The target is an arylsulfate sulfotransferase-like protein from Alphaproteobacteria.

Target sequence: MSLVKRSLTLKGHRTSLALEPEFWQVLDETARSRKASLASVVDAIDGERPPEQALSSAVRVWVIRTLRRAART

Starting nanobody, numbered sequentially along the chain: QVQLVESGGGSVQAGGSLRLSCAASGKTSSIKVMGWFRQAPGKEREGVAALNVVLRTTYYADSVKGRFTVSLDNAKNTVYLQMNSLKPEDTALYYCAATDKKSRWPDVFGNYNYWGQGTQVTVSA

This is the structural model for those sequences.
Amino acid sequence: MSLVKRSLTLKGHRTSLALEPEFWQVLDETARSRKASLASVVDAIDGERPPEQALSSAVRVWVIRTLRRAART
Amino acid sequence: QVQLVESGGGSVQAGGSLRLSCAASGKTSSIKVMGWFRQAPGKEREGVAALNVVLRTTYYADSVKGRFTVSLDNAKNTVYLQMNSLKPEDTALYYCAATDKKSRWPDVFGNYNYWGQGTQVTVSA
Repeated sequence: MSLVKRSLTLKGHRTSLALEPEFWQVLDETARSRKASLASVVDAIDGERPPEQALSSAVRVWVIRTLRRAART
Repeated sequence: QVQLVESGGGSVQAGGSLRLSCAASGKTSSIKVMGWFRQAPGKEREGVAALNVVLRTTYYADSVKGRFTVSLDNAKNTVYLQMNSLKPEDTALYYCAATDKKSRWPDVFGNYNYWGQGTQVTVSA
């Protein structure tokens, strides 16, 4: 599997983010479910991450944690 | 500007339940996190519960985990605090708060810039 790059505008700044397709799928589903833009979902994750954590890392970790919560039912 | 109005406070015996509501109005699309704080007489205000409005992630103070639940009604821009198994130690003035600030690190209960007037919760033994 290869990385898929998307450009997102976060708080007026263009940001390029590369993730495996499986992570984009979860992010797109989250945006649809919350009736929010993809950019707003990524922006919310960016706001919660530690400053030393790369955004791609924060997004992947968030996806895993979200899926683990859902699997506990 | 954002306005927050709390409701649902009151008196209850220990072991009882209350549900607080906080309705947000004004420029609500800018809100990132909504939360509940409380202040007992002679004590500092403390964070109780918070909810990221986009991610729906919830956060709780250790003293209320398992007893309190924060939730959001998207359509009404309203956050709730369900308080179960109430104790006399939960007696306080409860505030709704919101933030439009970018970063939550390191403390989800930090940097709130919109505050309600507070609603009193009294738990008798």

All structures and outcomes here are computed rather than measured, with each mutation judged from a prediction of the interface.

## Position 32

Q: What does K32Y, in the binder's CDR1, do to the starting design?

A: It brings a predicted loss. Lys32 forms a salt bridge with the target's Asp43, which a neutral tyrosine cannot replace. The variant has no reliable modelled placement, so the missing charge is only a possible cause. The starting design remains the reference, the best so far.

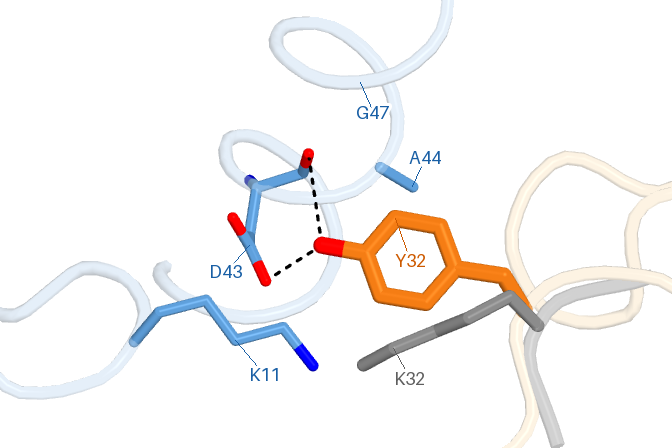
K32Y near target Lys11, Asp43, Ala44 and Gly47, with the old side chain gray, the new one orange and target residues blue. These views use one predicted model apiece and draw its polar contacts as dashes; the discussion ignores those that don't recur across predictions.

## Positions 55 and 103

Q: How does L55Y in CDR2 fare with S103N in CDR3?

A: Predicted affinity is far lower. The binder's Leu55 rests against a hydrophobic patch of target Ala44, Ile45 and Trp62, while Ser103 only grazes target Gly47. Tyrosine may be too bulky for that patch, but the variant's pose is uncertain and the two effects cannot be separated.

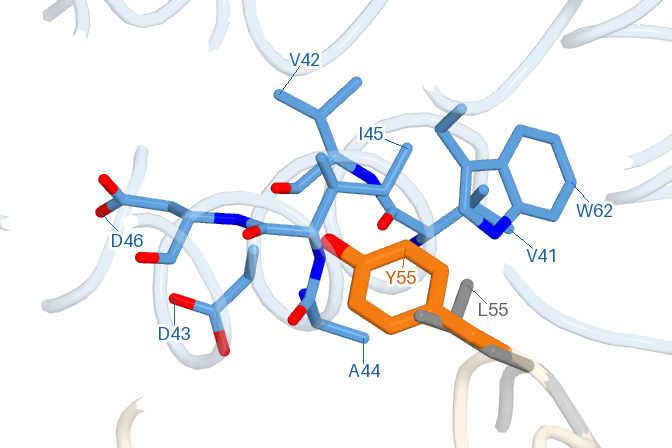
L55Y laid onto the earlier design's pose, near target Ala44, Ile45 and Trp62.

## Positions 54 and 56

Q: What happens when CDR2 takes both V54L and R56W?

A: The result is a large predicted gain. The binder's Val54 touched target Val41 and Ala44; leucine keeps Val41, reaches Arg34 and hydrogen-bonds to it through the backbone. Binder Arg56 sat against that same positive Arg34. Tryptophan removes the like-charge pairing, lies against Arg34 and target Arg69, and makes a backbone hydrogen bond with the latter.

Either mutation or both could be responsible. The gain comes even though the Lys32 salt bridge disappears, and this variant becomes the reference.

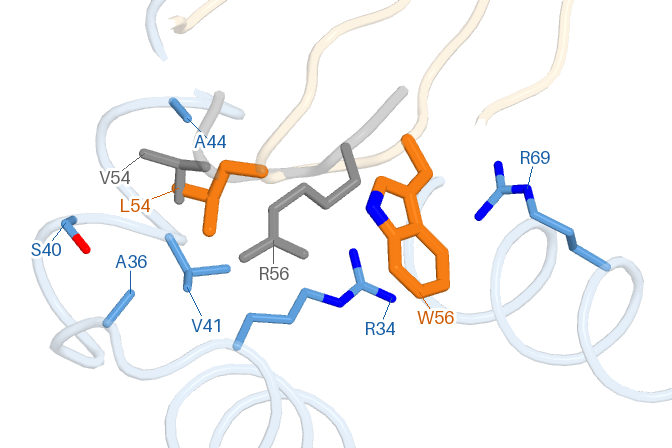
V54L and R56W with target Arg34, Val41, Ala44 and Arg69.

## Positions 59 and 103

Q: What comes of Y59R in CDR2 together with S103D in CDR3?

A: Predicted affinity is essentially unchanged. In the reference, the binder's Tyr59 and Ser103 both hydrogen-bond to target Glu48. Arg59 hardly reaches that glutamate despite its opposite charge, and Asp103 just brushes target Gly47. The contacts do not explain why these losses cost so little. The reference stays.

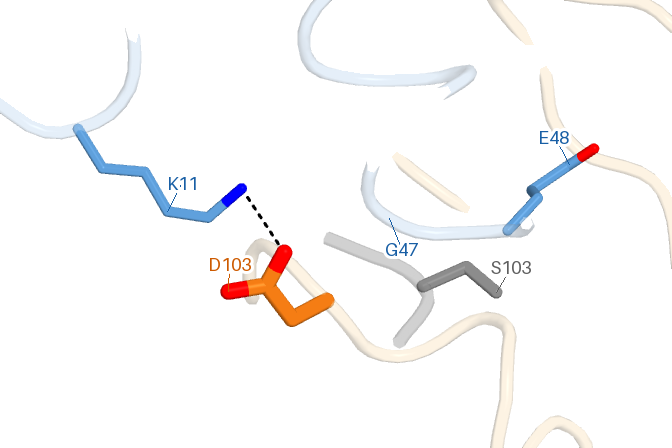
S103D near target Lys11, Gly47 and Glu48.

## Positions 55 and 104

Q: What is the effect of L55F in CDR2 plus R104I in CDR3?

A: A large predicted loss follows. In the reference, binder Leu55 covers the hydrophobic patch and Arg104 forms a salt bridge with target Asp43. Isoleucine cannot make that bridge, and phenylalanine may crowd the patch, as tyrosine may have. With no dependable pose for the variant, both ideas remain guesses.

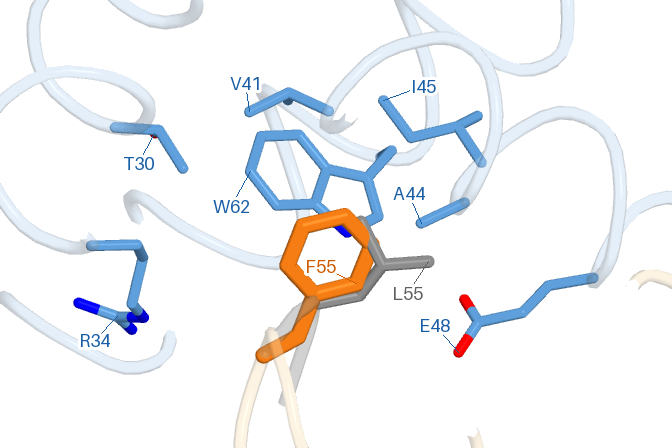
L55F near target Val41, Ala44, Ile45 and Trp62.

## Position 57

Q: What does T57D, in CDR2, do on its own?

A: Predicted affinity is higher. The binder's Thr57 hydrogen-bonded to target Glu48. Aspartate instead forms salt bridges with target Arg65 and Arg69 and a hydrogen bond with Trp62. It also lies close to the negative Glu48, but the arginines apparently more than offset that repulsion. T57D joins V54L and R56W in the new reference.

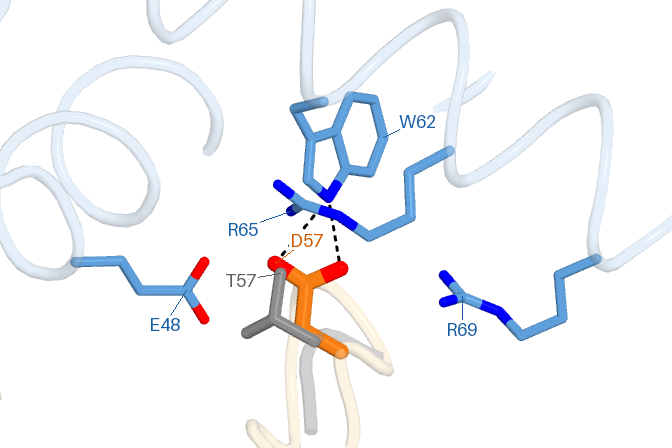
T57D with target Glu48, Trp62, Arg65 and Arg69.

## Positions 56 and 102

Q: How does W56R, a return to arginine, combine with K102Y in CDR3?

A: The prediction is about level with the reference. Binder Arg56 still touches target Arg34 but brings back the like-charge pairing. Lys102 had a salt bridge with target Asp43, whereas Tyr102 lies along Ala44, Gly47 and Glu48. That new surface contact might balance the poorer electrostatics. Neither mutation is carried forward.

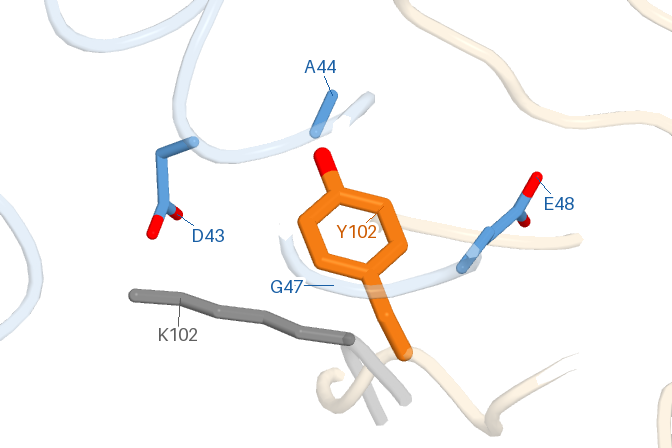
K102Y with target Asp43, Ala44, Gly47 and Glu48.

## Positions 56 and 106

Q: And if W56R is paired with P106F in CDR3?

A: This variant shows a predicted loss. Binder Arg56 again sits beside target Arg34, and neither proline nor phenylalanine at 106 makes lasting contact with the target. The backbone hydrogen bond between binder Arg104 and target Gly47 disappears. Replacing the rigid proline could reshape CDR3, though the arginine may also contribute.

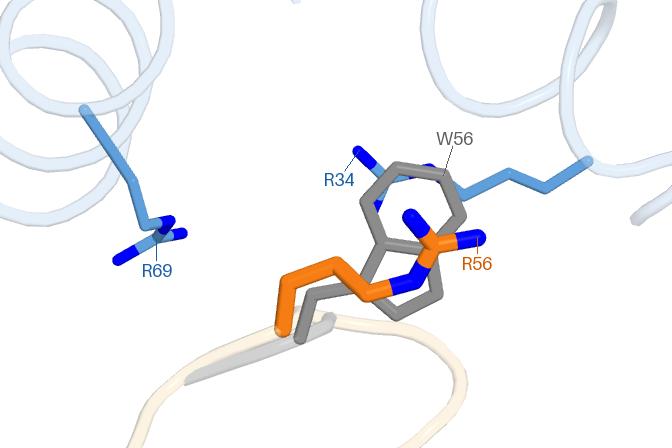
W56R with target Arg34 and Arg69.

## Position 102

Q: What does K102Y do by itself?

A: It lowers predicted affinity. The binder's Tyr102 touches target Asp43, Ala44 and Gly47 but gives up the lysine's salt bridge with Asp43, which suggests the charge is useful. The same mutation broke even alongside W56R, where the ring also reached Glu48, so its cost may depend on context. Lys102 stays.

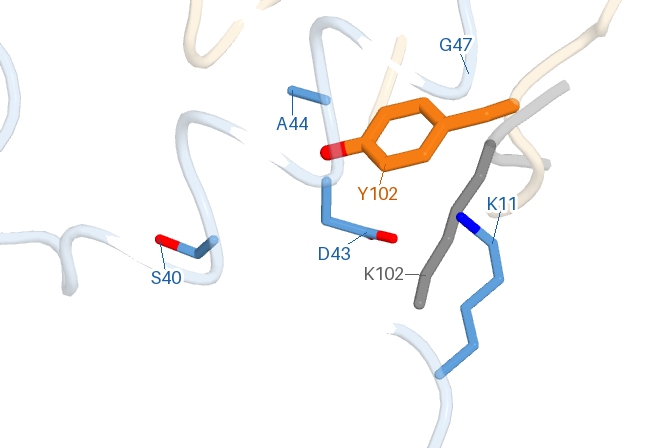
K102Y near target Asp43, Ala44 and Gly47.

## Valine at 54

Q: What happens when L54V restores the starting residue?

A: Predicted affinity drops. The binder's Val54 keeps the backbone hydrogen bond to target Arg34 and the contact with Val41, but touches Ala44 in place of Ser40. Leucine's longer side chain probably fits this stretch of helix better. This suggests V54L contributed to the earlier predicted gain, though the background now includes Asp57.

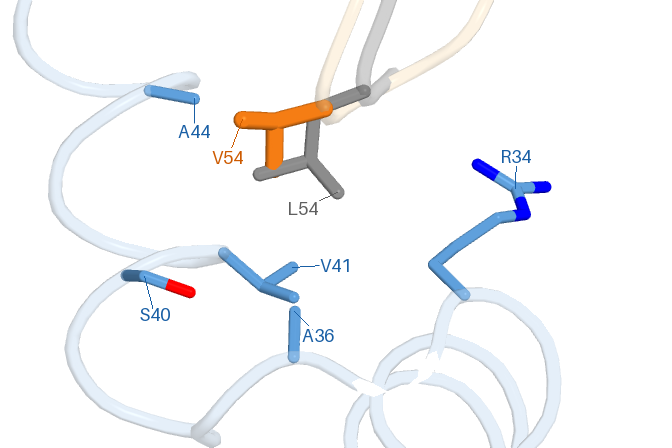
L54V with target Arg34, Ser40, Val41 and Ala44.

## Phenylalanine at 54

Q: How does the larger side chain of L54F fare?

A: The predicted loss is large. Binder Phe54 retains the backbone bond to target Arg34 and touches Ala36, Ser40 and Ala44, but loses Val41. Binder Lys102 also sits less closely against target Asp43. A flat, rigid ring seems unable to settle where leucine does, however hydrophobic it is.

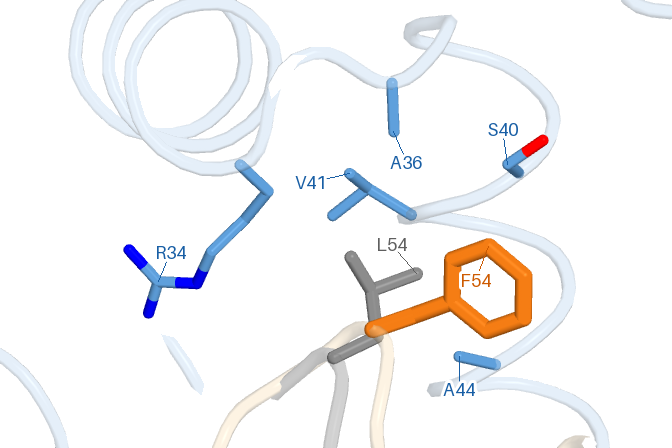
L54F with target Arg34, Ala36, Ser40, Val41 and Ala44.

## Positions 56 and 105

Q: What about W56R with W105P in CDR3?

A: Predicted affinity is lower. The binder's Trp105 lies against Pro50 and Pro51 in a target loop, a common pairing of aromatic and proline rings. Pro105 makes no consistent contact, and the neighbouring Arg104 loses its backbone bond to target Gly47. Losing the tryptophan is a plausible cause, but Arg56 is also back beside target Arg34.

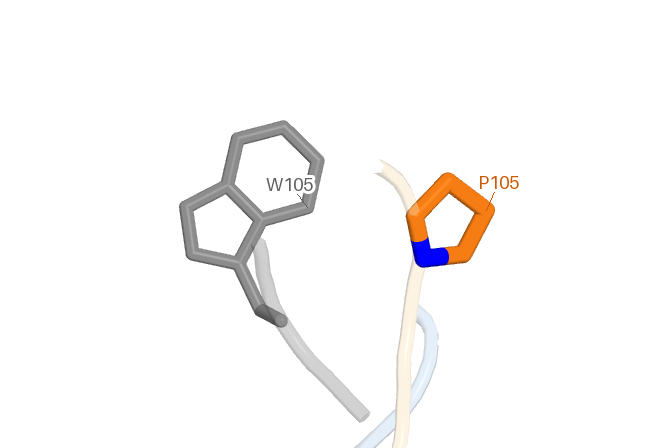
W105P, with the old binder laid onto the new pose and no target residue close enough to be drawn.

## Tyrosine at 54

Q: What does L54Y do to the reference?

A: It produces a large predicted loss. Like phenylalanine, binder Tyr54 touches target Ser40 and Ala44 and misses Val41, while binder Leu55 and Asp57 lose their close contact with target Glu48. The Lys32 salt bridge to Asp43 returns without rescuing the variant. The similar outcomes for both aromatics point to the ring rather than the hydroxyl.

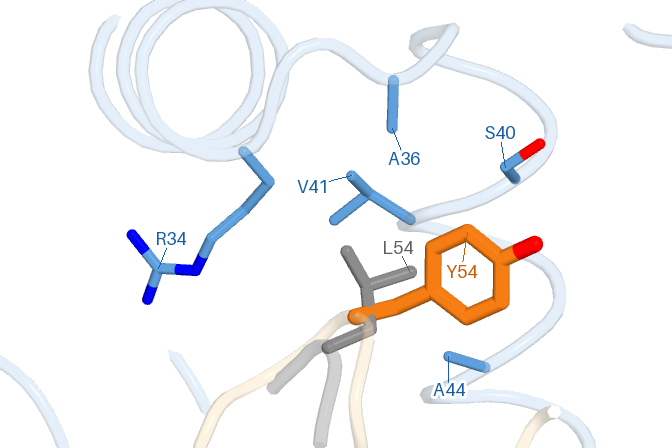
L54Y with target Arg34, Ser40, Val41 and Ala44.

## Positions 52 and 54

Q: How do N52H and L54I, both in CDR2, perform together?

A: They give a predicted loss. The binder's Asn52 hydrogen-bonds to target Glu48, whereas histidine only leans against Glu48 and Ala44. Ile54, which branches near the backbone as valine does, likewise touches target Val41 and Ala44 but not Ser40. Either change could account for the result.

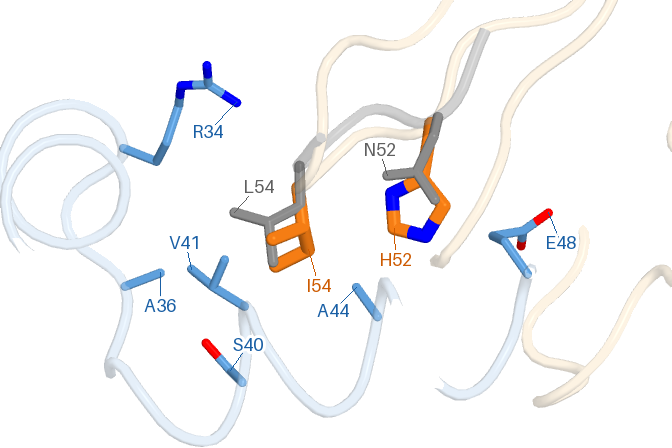
N52H and L54I with target Ser40, Val41, Ala44 and Glu48.

## Positions 59 and 103 again

Q: What follows from Y59D combined with S103N?

A: Predicted affinity falls sharply. Binder Asp59 has no stable target contact, so the tyrosine's hydrogen bond to Glu48 is gone, and Asn103 now touches target Ala44. CDR3 appears to shift: Arg104 loses its bond to target Gly47, and Trp105 leaves the target's prolines for Arg65.

An acid at 59 may be repelled by Glu48, unlike the arginine tolerated earlier. However, S103N was also in another variant with a large predicted loss, so the cause is unresolved.

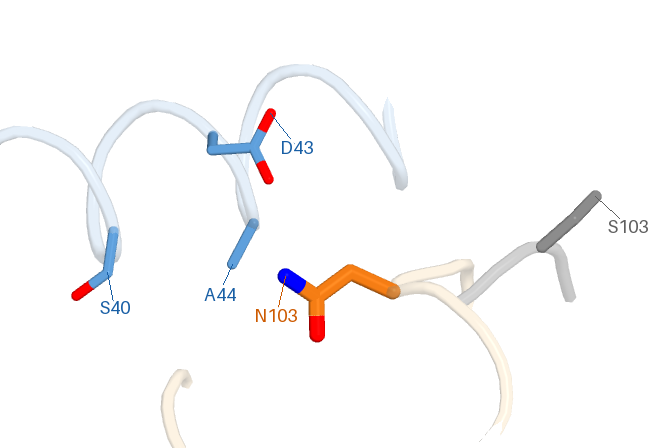
S103N, with the old binder laid onto the new pose, near target Ser40, Asp43 and Ala44.

## Methionine at 57

Q: What is the effect of D57M?

A: The outcome is a large predicted loss. Binder Met57 touches target Trp62 but lacks the aspartate's hydrogen bond to it and the salt bridges with Arg65 and Arg69. Relieving the repulsion with Glu48 does not compensate. Together with T57D, this suggests that the site rewards a negative charge.

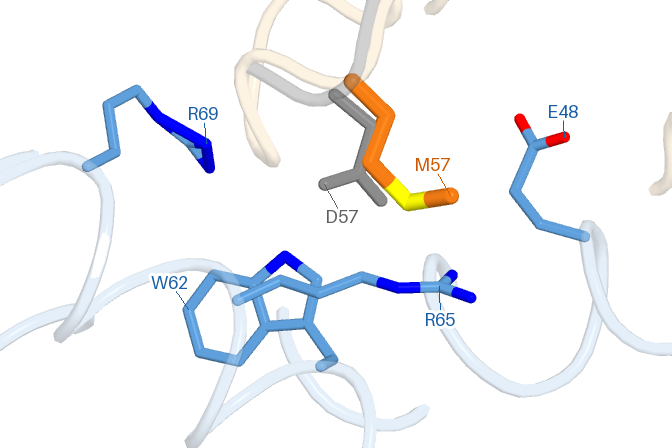
D57M with target Glu48, Trp62, Arg65 and Arg69.

## What this target wants

The best design carries V54L, R56W and T57D. It has a confidently modelled interface and far higher predicted affinity than the start.

Final sequence: QVQLVESGGGSVQAGGSLRLSCAASGKTSSIKVMGWFRQAPGKEREGVAALNVLLWDTYYADSVKGRFTVSLDNAKNTVYLQMNSLKPEDTALYYCAATDKKSRWPDVFGNYNYWGQGTQVTVSA

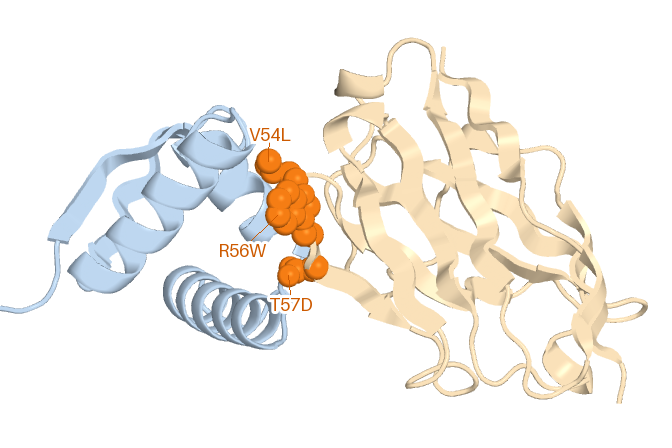
The whole final complex, with the target pale blue, the binder pale orange and the side chains that differ from the start as orange spheres.

The predictions favor an interface carried by CDR2 against the target's helices. The clearest preferences are leucine at binder position 54, touching both Ser40 and Val41 of the target, and aspartate at 57, paired with Arg65 and Arg69. Valine or an aromatic ring at 54, and threonine or methionine at 57, all lower predicted affinity.

Other CDR2 preferences rest on paired mutations and are less certain. Leu55 appears to suit the target's Ala44, Ile45 and Trp62 patch better than an aromatic does. Trp56 covers target Arg34 without adding a like charge, although arginine there breaks even in one variant. Asn52 and Tyr59 offer hydrogen bonds to target Glu48.

In CDR3, the predictions favor Lys102 opposite target Asp43 and, more tentatively, a loop shape that keeps Arg104's backbone on Gly47 and Trp105 against Pro50 and Pro51. They suggest caution with an acid at 59, asparagine at 103 and replacements for Pro106. Above all, they warn against extra bulk at 54 and against giving up the negative charge at 57.